The site on this target poses a mixed chemical problem. Greasy side chains and an exposed tryptophan lie beside a strand that carries an acid and two histidines, while a nearby helix presents polar and acidic groups and a loop adds basic ones. A binder must cover the nonpolar surface and still answer each charge and hydrogen-bonding group around it. The target is a bacterial DUF4440 domain-containing protein, and the binder is a minibinder of 63 residues. Binding here is judged from the interfaces of predicted structures, so structures and outcomes alike are computed, not measured.

Target sequence: MNDDIQAVHDLFESLSVAWNHGDGKAYGLCFTLDADYVTFHGEHIIGRHNIADVHQKLWEGVLRGSTLSGKITNLRFIAPDTAIFHAVGVVQLRWHKHAPKKRNSVNTNVAVKQNGKWKIAAFHNCRIQVPSVMHKVMMKLMKP

Starting binder sequence: MSPEEQLANARRRIAILNPKFNEAMRLRGEAKASGDDSGENKQYIADLEEIIEILADKLLPPI

In the starting model, binder helix 1 runs along the target's strand and helix. Binder Pro3 covers target His44 and Ile46, Gln6 hydrogen-bonds to the backbone of His44, and Leu7 sits on Asn50. Binder Arg11 pairs with target Asp53, and Arg13 with Glu43. Farther along, Ile14 meets Leu58, Asn18 reaches the backbone of Lys57, and Phe21 and Met25 approach Trp95. Binder helix 2 brings Glu53 and Asp57 to target Arg103 and sets Leu59 and Leu60 against a nonpolar patch around Val62. The binder's last residues, Pro61 to Ile63, lie near target Tyr37, Thr39 and Trp19. This design is the first reference; a mutant replaces it only when predicted to be better.

The first mutant carries P62E, near the end of binder helix 2. Predicted affinity is essentially unchanged, and the reference stays. Pro62 rests on target Val54 and Leu58, and its backbone hydrogen-bonds to Tyr37. Glu62 exchanges these for contact with Trp19, hydrogen bonds to Tyr37 and His55, and a backbone hydrogen bond to Asn125. New polar contacts probably offset the lost nonpolar ones.

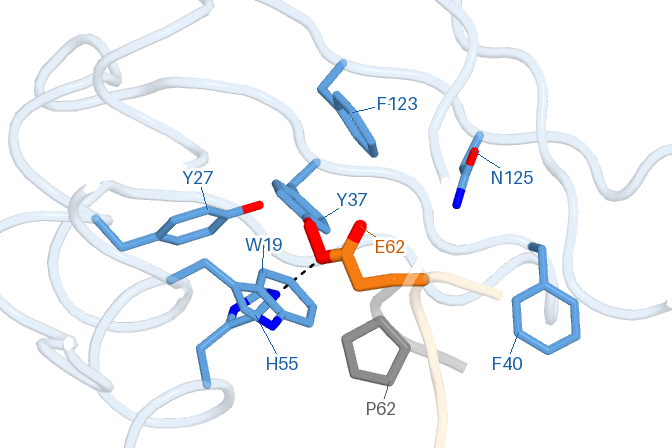
P62E, with the old binder laid onto the new pose: the old side chain is gray, the new one orange, and target residues Trp19, Tyr37, His55 and Asn125 are among those in blue. Each close-up shows one of several predicted models, with close polar atoms joined by dashes; some don't hold up in repeat predictions, and the text doesn't count them.

N18Y, in the middle of helix 1, is predicted to destabilize the complex strongly, so the reference is kept. The Asn18 side chain hydrogen-bonds to the backbone of target Lys57. With tyrosine there, the model no longer gives a trustworthy placement, and no replacement contact can be read. The much larger side chain may simply not fit where asparagine does.

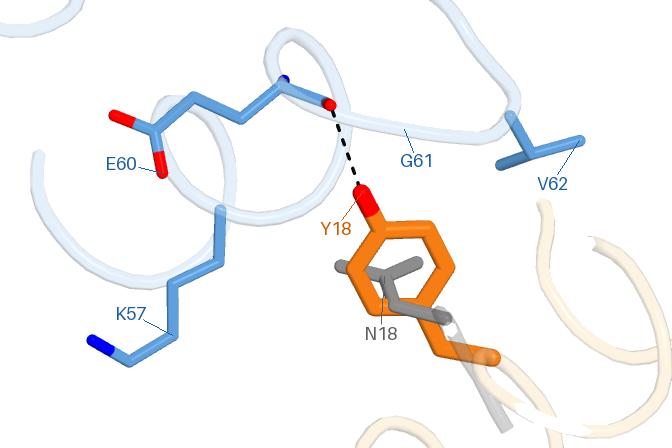
Close-up of N18Y with target residues Lys57, Glu60, Gly61 and Val62.

I63D changes the binder's last residue. Computed binding neither rises nor falls appreciably, and the reference remains. Ile63 lies against target Trp19 and Val91 while its backbone hydrogen-bonds to Asn125. Asp63 holds no lasting contact with the target, and the backbone hydrogen bond from Pro61 to Thr39 also disappears. The contacts do not explain why these losses cost so little.

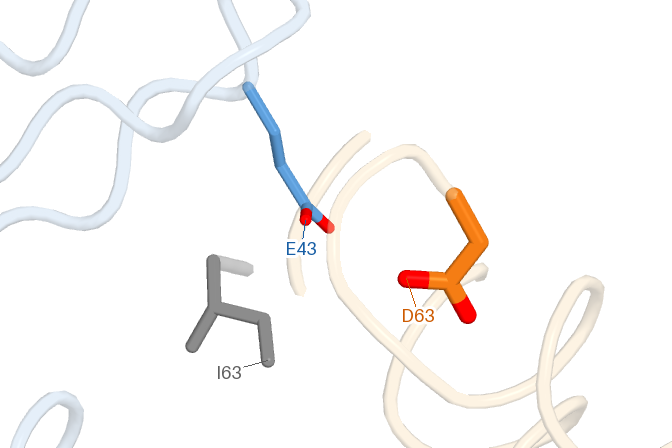
I63D, with the old binder laid onto the new pose and target residue Glu43 shown.

N22S/I63T pairs a change late in helix 1 with one at the chain's end. The outcome is a predicted loss, and the mutant is set aside. Asn22 only grazes target Glu60 and Gly61, whereas Ile63 has the Trp19, Val91 and Asn125 contacts already described. Neither new residue can be placed reliably, so the model does not show which substitution is responsible.

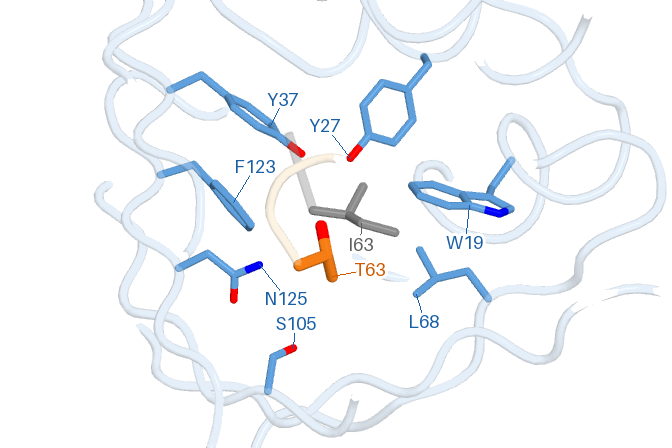
The I63T part of N22S/I63T, with the mutant laid onto the earlier design's pose and target residues including Trp19, Tyr37 and Asn125.

M25L/L60A alters one nonpolar residue on each helix. Computed binding goes down sharply, leaving the reference in place. Met25 covers target Trp95; Leu60 covers Val62, Leu63 and the side chain of Arg103. The mutant's interface cannot be modelled with confidence. Alanine's small size probably leaves the patch near Val62 poorly filled, but the two substitutions are not separated.

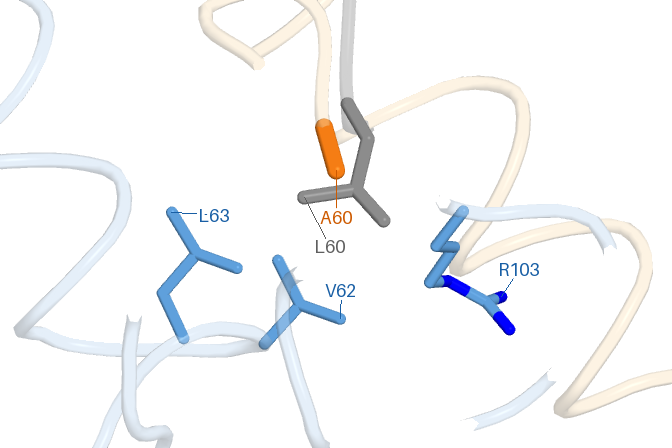
The L60A part of M25L/L60A, with target residues Val62, Leu63 and Arg103.

I14V trims a nonpolar side chain in the middle of helix 1. It is predicted to destabilize the complex, and the reference is retained. Ile14 sits on target Leu58; the contacts of Val14 cannot be read dependably. Valine is equally nonpolar but smaller, so the likeliest reason is poorer filling of the space beside Leu58.

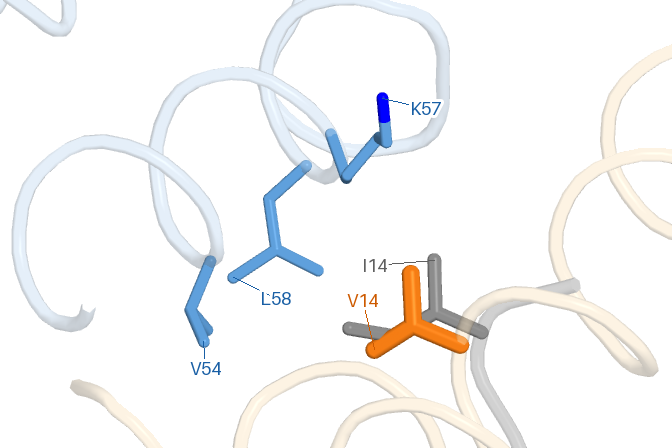
Close-up of I14V with target residues Val54, Lys57 and Leu58.

F21K puts a positive charge where helix 1 meets the target's loops. Predicted affinity decreases by a large margin, so nothing is carried forward. Phe21 lies over target Gly61, Val62 and Trp95, and Lys21 finds no dependable position among them. A charged side chain is probably a poor match for these largely nonpolar surroundings.

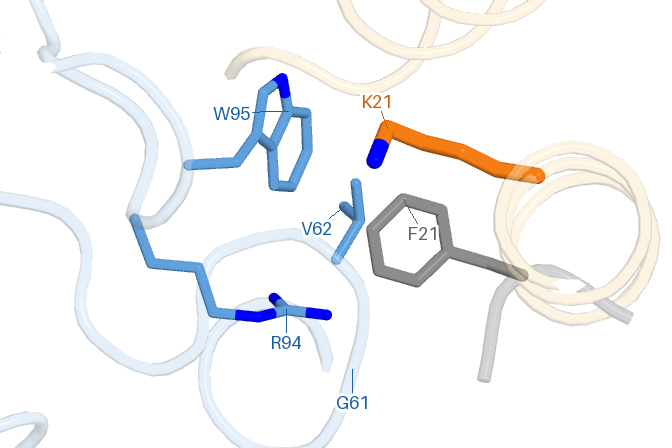
Close-up of F21K with target residues Gly61, Val62, Arg94 and Trp95.

L7K/L59Q replaces a leucine on each helix with a polar residue. The result is a large predicted loss, and the reference stands. Leu7 contacts target Asn50, while Leu59 contacts Leu58 and Val62. No reliable arrangement emerges for either new side chain. Glutamine's polarity seems ill suited to Leu58 and Val62, yet the effect of Lys7 cannot be told apart from it.

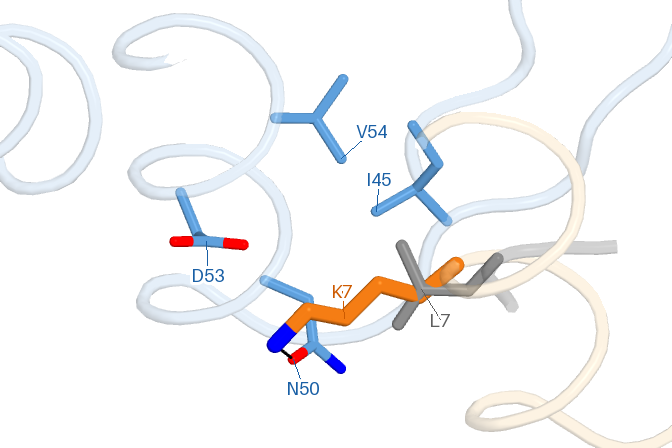
The L7K part of L7K/L59Q, with target residues Ile45, Asn50, Asp53 and Val54.

F21S returns to position 21 with a small polar side chain. Predicted affinity holds steady, and the reference does not change. Ser21 still touches target Val62 and hydrogen-bonds to its backbone, but gives up Gly61 and Trp95. Around it, binder Ile14 gains Lys57, and Asn18 and Asn22 gain Gly61; Glu53 loses its hydrogen bond to Trp95, Ala56 its contact there, and Leu59 its contact with Val62. The new contacts nearby may compensate for the missing ring.

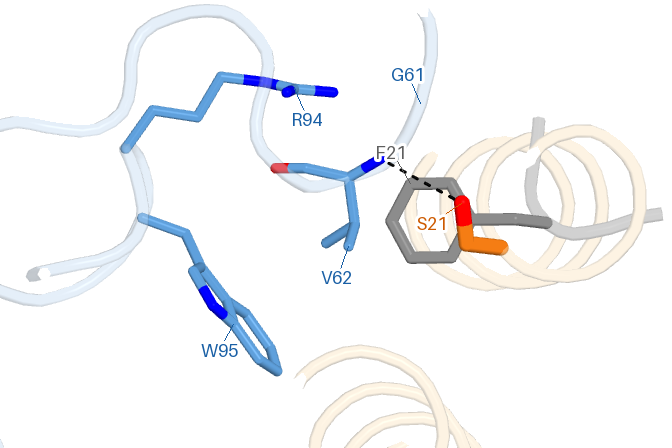
Close-up of F21S with target residues Gly61, Val62, Arg94 and Trp95.

F21Y keeps the ring at position 21 and adds a hydroxyl. A predicted loss follows, and the reference is unaltered. Tyr21 stays on target Gly61 and Val62 and hydrogen-bonds to Trp95. Binder Glu49 and Glu53 now lie against Trp95, and Glu53 pairs with Lys102, but Glu53 gives up its hydrogen bond to Trp95 and Ala56 its contact there. These contacts do not explain the result, especially as the F21S mutant shows the same two losses without a predicted penalty.

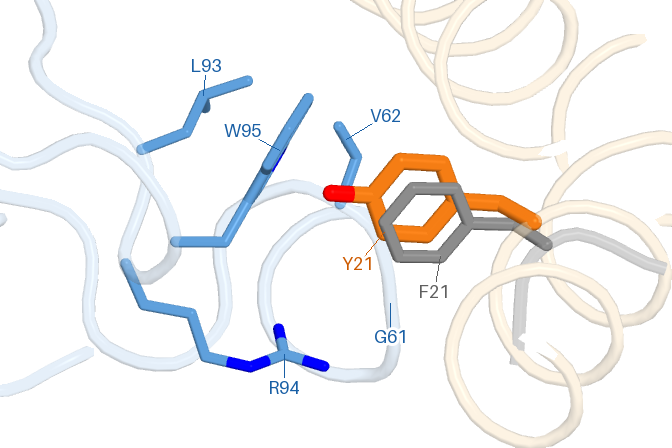
Close-up of F21Y with target residues Gly61, Val62, Leu93, Arg94 and Trp95.

P3E introduces an acid near the start of helix 1. It is predicted to weaken the complex, and the reference persists. Pro3 spans target His44 and Ile46, while Glu3 keeps only Ile46. At the far end of the binder, Pro61 now touches Thr39 but loses its backbone hydrogen bond to that residue, and the Pro62 backbone gains one to Asn125. A charged side chain is likely a weaker partner for Ile46 than a nonpolar one.

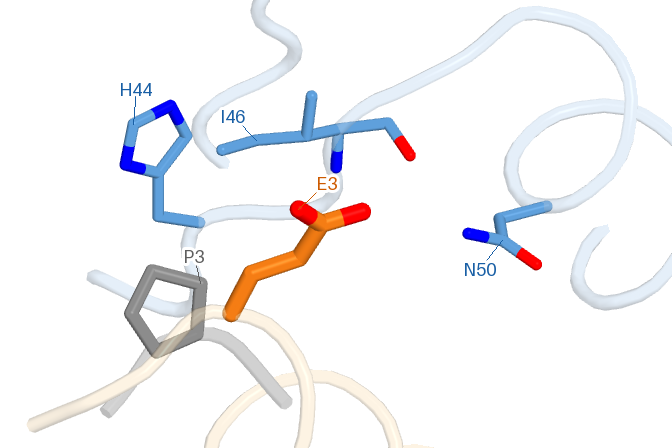
Close-up of P3E with target residues His44, Ile46 and Asn50.

I14K/I63F combines a charge in helix 1 with an aromatic ring at the chain's end. Computed binding falls steeply, and the mutant is dropped. Ile14 contacts target Leu58; Ile63 contacts Trp19 and Val91 and forms its backbone hydrogen bond to Asn125. Neither replacement settles into a credible position. Lysine's charge is a plausible problem beside Leu58, but the pair cannot be untangled.

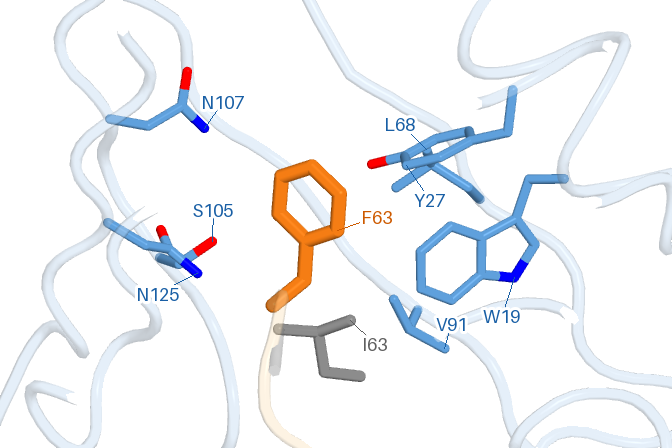
The I63F part of I14K/I63F, with target residues including Trp19, Val91 and Asn125.

I63T appears here without a partner. Binding is predicted to stay level, so the reference is not replaced. Thr63 keeps target Trp19 but loses Val91 and the backbone hydrogen bond to Asn125; elsewhere, binder Ile14 gains Lys57 and Asp57 pairs with Lys102. Those gains may cover the losses. The comparison also sheds light on N22S/I63T: threonine at 63 is not costly by itself, so that mutant's loss points to Ser22 or to the combination.

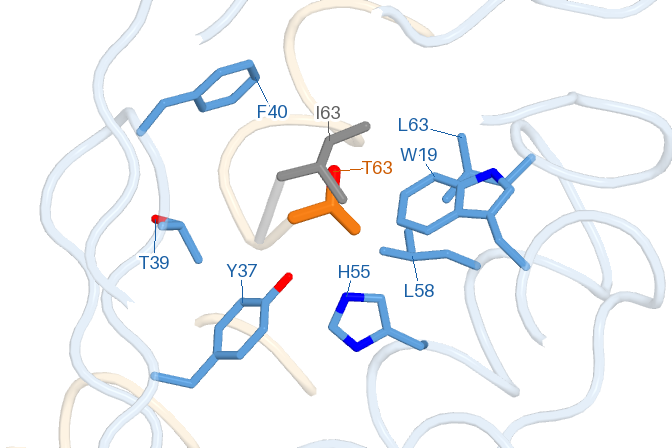
Close-up of I63T with target residues including Trp19, Tyr37, Thr39, His55 and Leu58.

R11Y/I14E changes two neighbouring contact positions on helix 1. The mutant is predicted to destabilize the complex, and the reference holds. Arg11 hydrogen-bonds to target Asn50 and forms a salt bridge with Asp53, while Ile14 meets Leu58. Neither new side chain has a dependable modelled position. Tyrosine cannot supply arginine's positive charge to Asp53, and glutamate puts a charge beside Leu58; either could contribute.

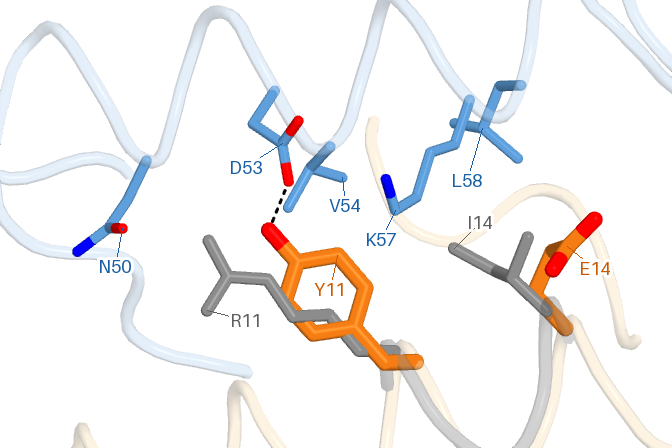
Close-up of R11Y/I14E with target residues Asn50, Asp53, Val54, Lys57 and Leu58.

P61A shortens a side chain near the end of helix 2. This is a predicted gain, and P61A becomes the reference. Pro61 touches target His41 and Glu43, and its backbone hydrogen-bonds to Thr39. Ala61 keeps only His41. The listed contacts do not account for the improvement, though the Thr39 hydrogen bond was also absent from the I63D mutant, which showed no predicted penalty.

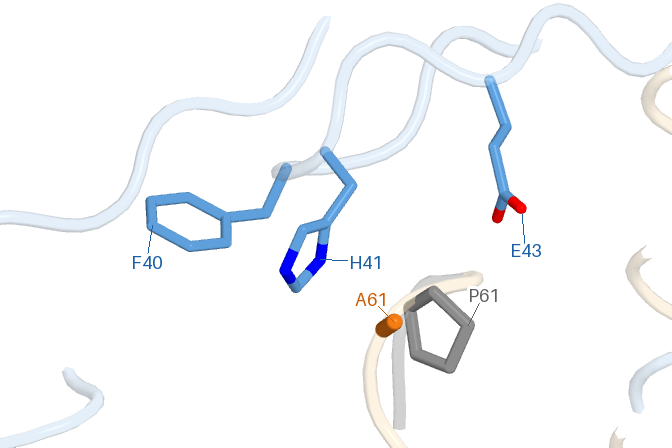
Close-up of P61A with target residues Phe40, His41 and Glu43.

L60I, built on the new reference, swaps one branched nonpolar residue for another of the same size. Predicted affinity decreases, and the P61A design remains the reference. Leu60 and Ile60 touch the same target residues, Val62, Leu63 and Leu93, and binder Pro62 gains Thr39. The difference in side-chain shape may matter here, but the contacts themselves do not show how.

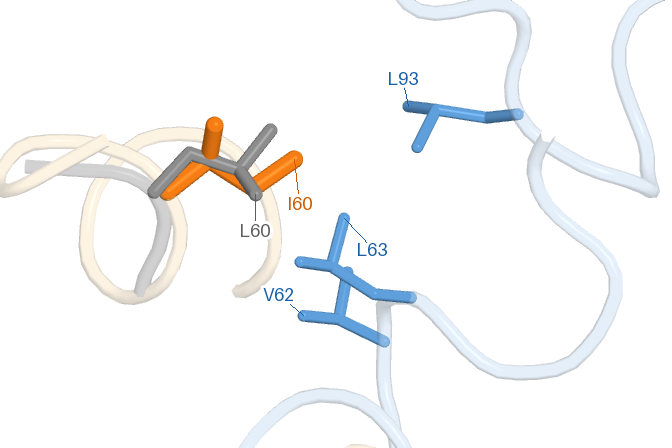
Close-up of L60I with target residues Val62, Leu63 and Leu93.

N22K/D57E adds a positive charge to helix 1 and lengthens an acid on helix 2. Computed binding is practically the same, so neither substitution is carried forward. Asn22 barely meets the target, whereas Lys22 hydrogen-bonds to the backbone of Glu60. Asp57 pairs with target Arg103; Glu57 pairs with both Arg103 and Arg127. The Ile63 backbone also gains a hydrogen bond to the backbone of Phe40, while Leu59 loses Leu58. The added polar contacts bring no net predicted benefit, perhaps because of that nonpolar loss.

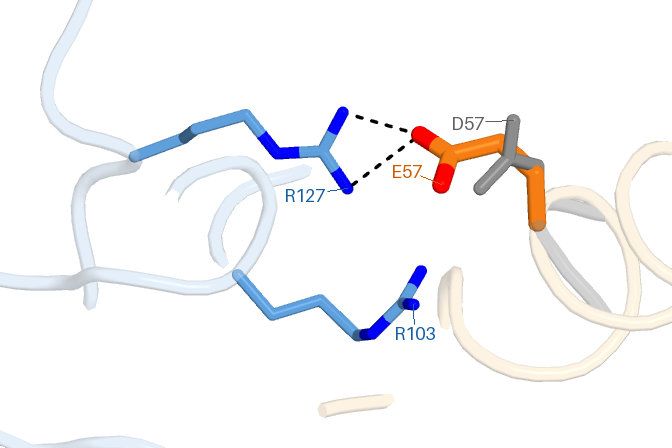
The D57E part of N22K/D57E, with target residues Arg103 and Arg127.

A10K/P62L places a long basic side chain on helix 1 and a leucine near the end of helix 2. The pair is predicted to stabilize the complex, and both substitutions enter the reference. Ala10 hardly meets target Glu43; Lys10 forms a salt bridge with it and lies against Ile45 and Val54. Residue 62 makes only slight contact before and after. Asp57 gains Lys102 and the Ile63 backbone gains Tyr37, while Leu60 loses Leu93 and Ile63 loses Leu63. Opposite charges at Lys10 and Glu43 offer the clearest likely reason, though Leu62 is never tested apart from Lys10.

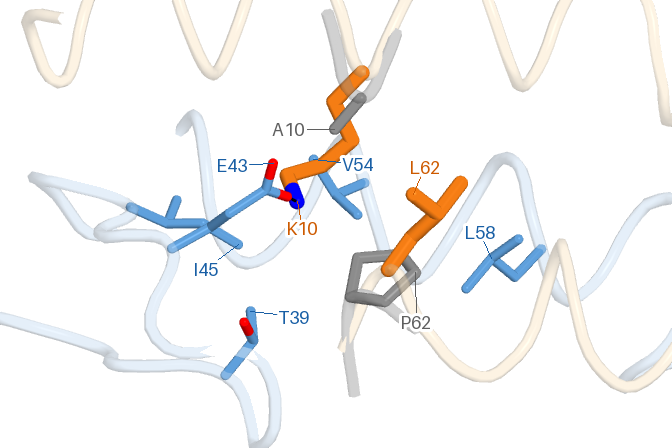
Close-up of A10K/P62L with target residues Thr39, Glu43, Ile45, Val54 and Leu58.

Q6H/A61L alters the strand-facing side of helix 1 and the end of helix 2. A severe predicted loss results, and the reference is unchanged. Gln6 touches target Glu43 and hydrogen-bonds to the backbone of His44; His6 keeps no stable contact. Leu61 retains His41 and adds a backbone hydrogen bond to Thr39. Nearby, Pro3 loses His44, Lys10 gives up Val54 for Glu43, and Ile63 trades His55 for Phe40. The broken contacts at position 6 make Q6H the likelier cause, but A61L is not cleared.

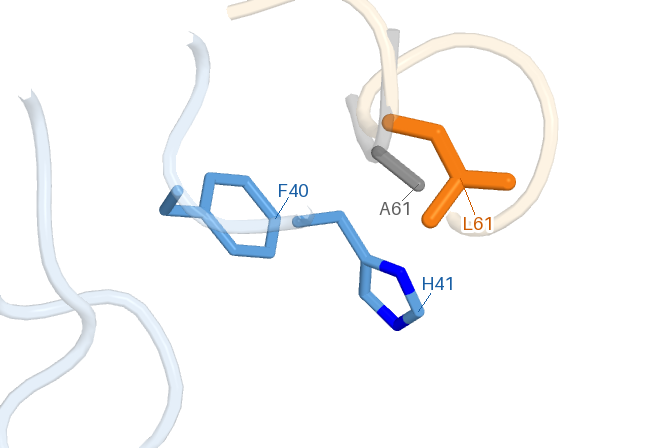
The A61L part of Q6H/A61L, with target residues Phe40 and His41.

The best design overall is therefore the start carrying A10K/P61A/P62L, with a large predicted gain over the starting binder.

Final binder sequence: MSPEEQLANKRRRIAILNPKFNEAMRLRGEAKASGDDSGENKQYIADLEEIIEILADKLLALI

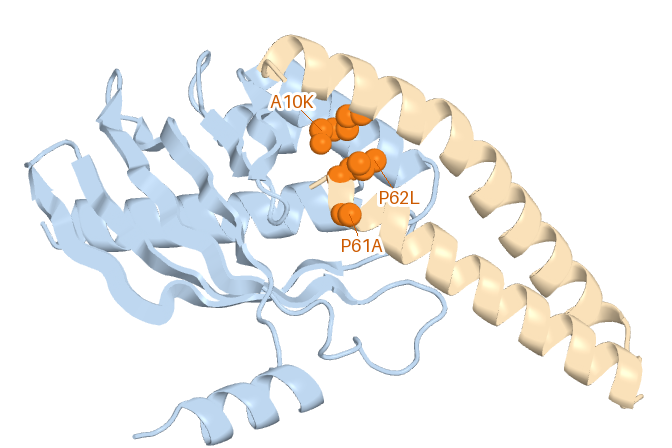
The whole final complex, with the target pale blue, the binder pale orange, and the side chains that differ from the start shown as orange spheres.

Taken together, the predictions favor a binder that matches this target's chemistry patch by patch. Along helix 1, position 3 prefers nonpolar proline to glutamate against His44 and Ile46. Position 6 appears to need a side chain that, like glutamine, reaches the His44 backbone, although its one replacement came with A61L. Lysine at 10 suits Glu43, with the credit shared with P62L, and arginine at 11 suits Asp53, though its only test was also paired. Position 14 calls for isoleucine beside Leu58: even valine alone is predicted to cost affinity, and both mutants with a charge there lose too. Asparagine at 18 should not give way to tyrosine.

Position 21 is less simple. Phenylalanine and serine are predicted to perform alike, tyrosine does worse and lysine much worse, so an aromatic ring is not essential but a positive charge is best avoided. On helix 2, leucine at 60 is favored over isoleucine, and the paired test with alanine agrees. Leucine at 59 also fits its nonpolar surroundings, though its polar replacement was tested only alongside L7K. Acids at 53 and 57 answer the basic Lys102 and Arg103; position 53 was never varied, and glutamate at 57 was tolerated alongside N22K.

The chain's end is more forgiving. Alanine is favored over proline at 61, position 62 accepts glutamate, and position 63 accepts aspartate or threonine at no clear predicted cost. The sound course is to preserve the nonpolar core and the charge pairs, avoid putting charges against Leu58 or Val62, and explore most freely at the last two residues.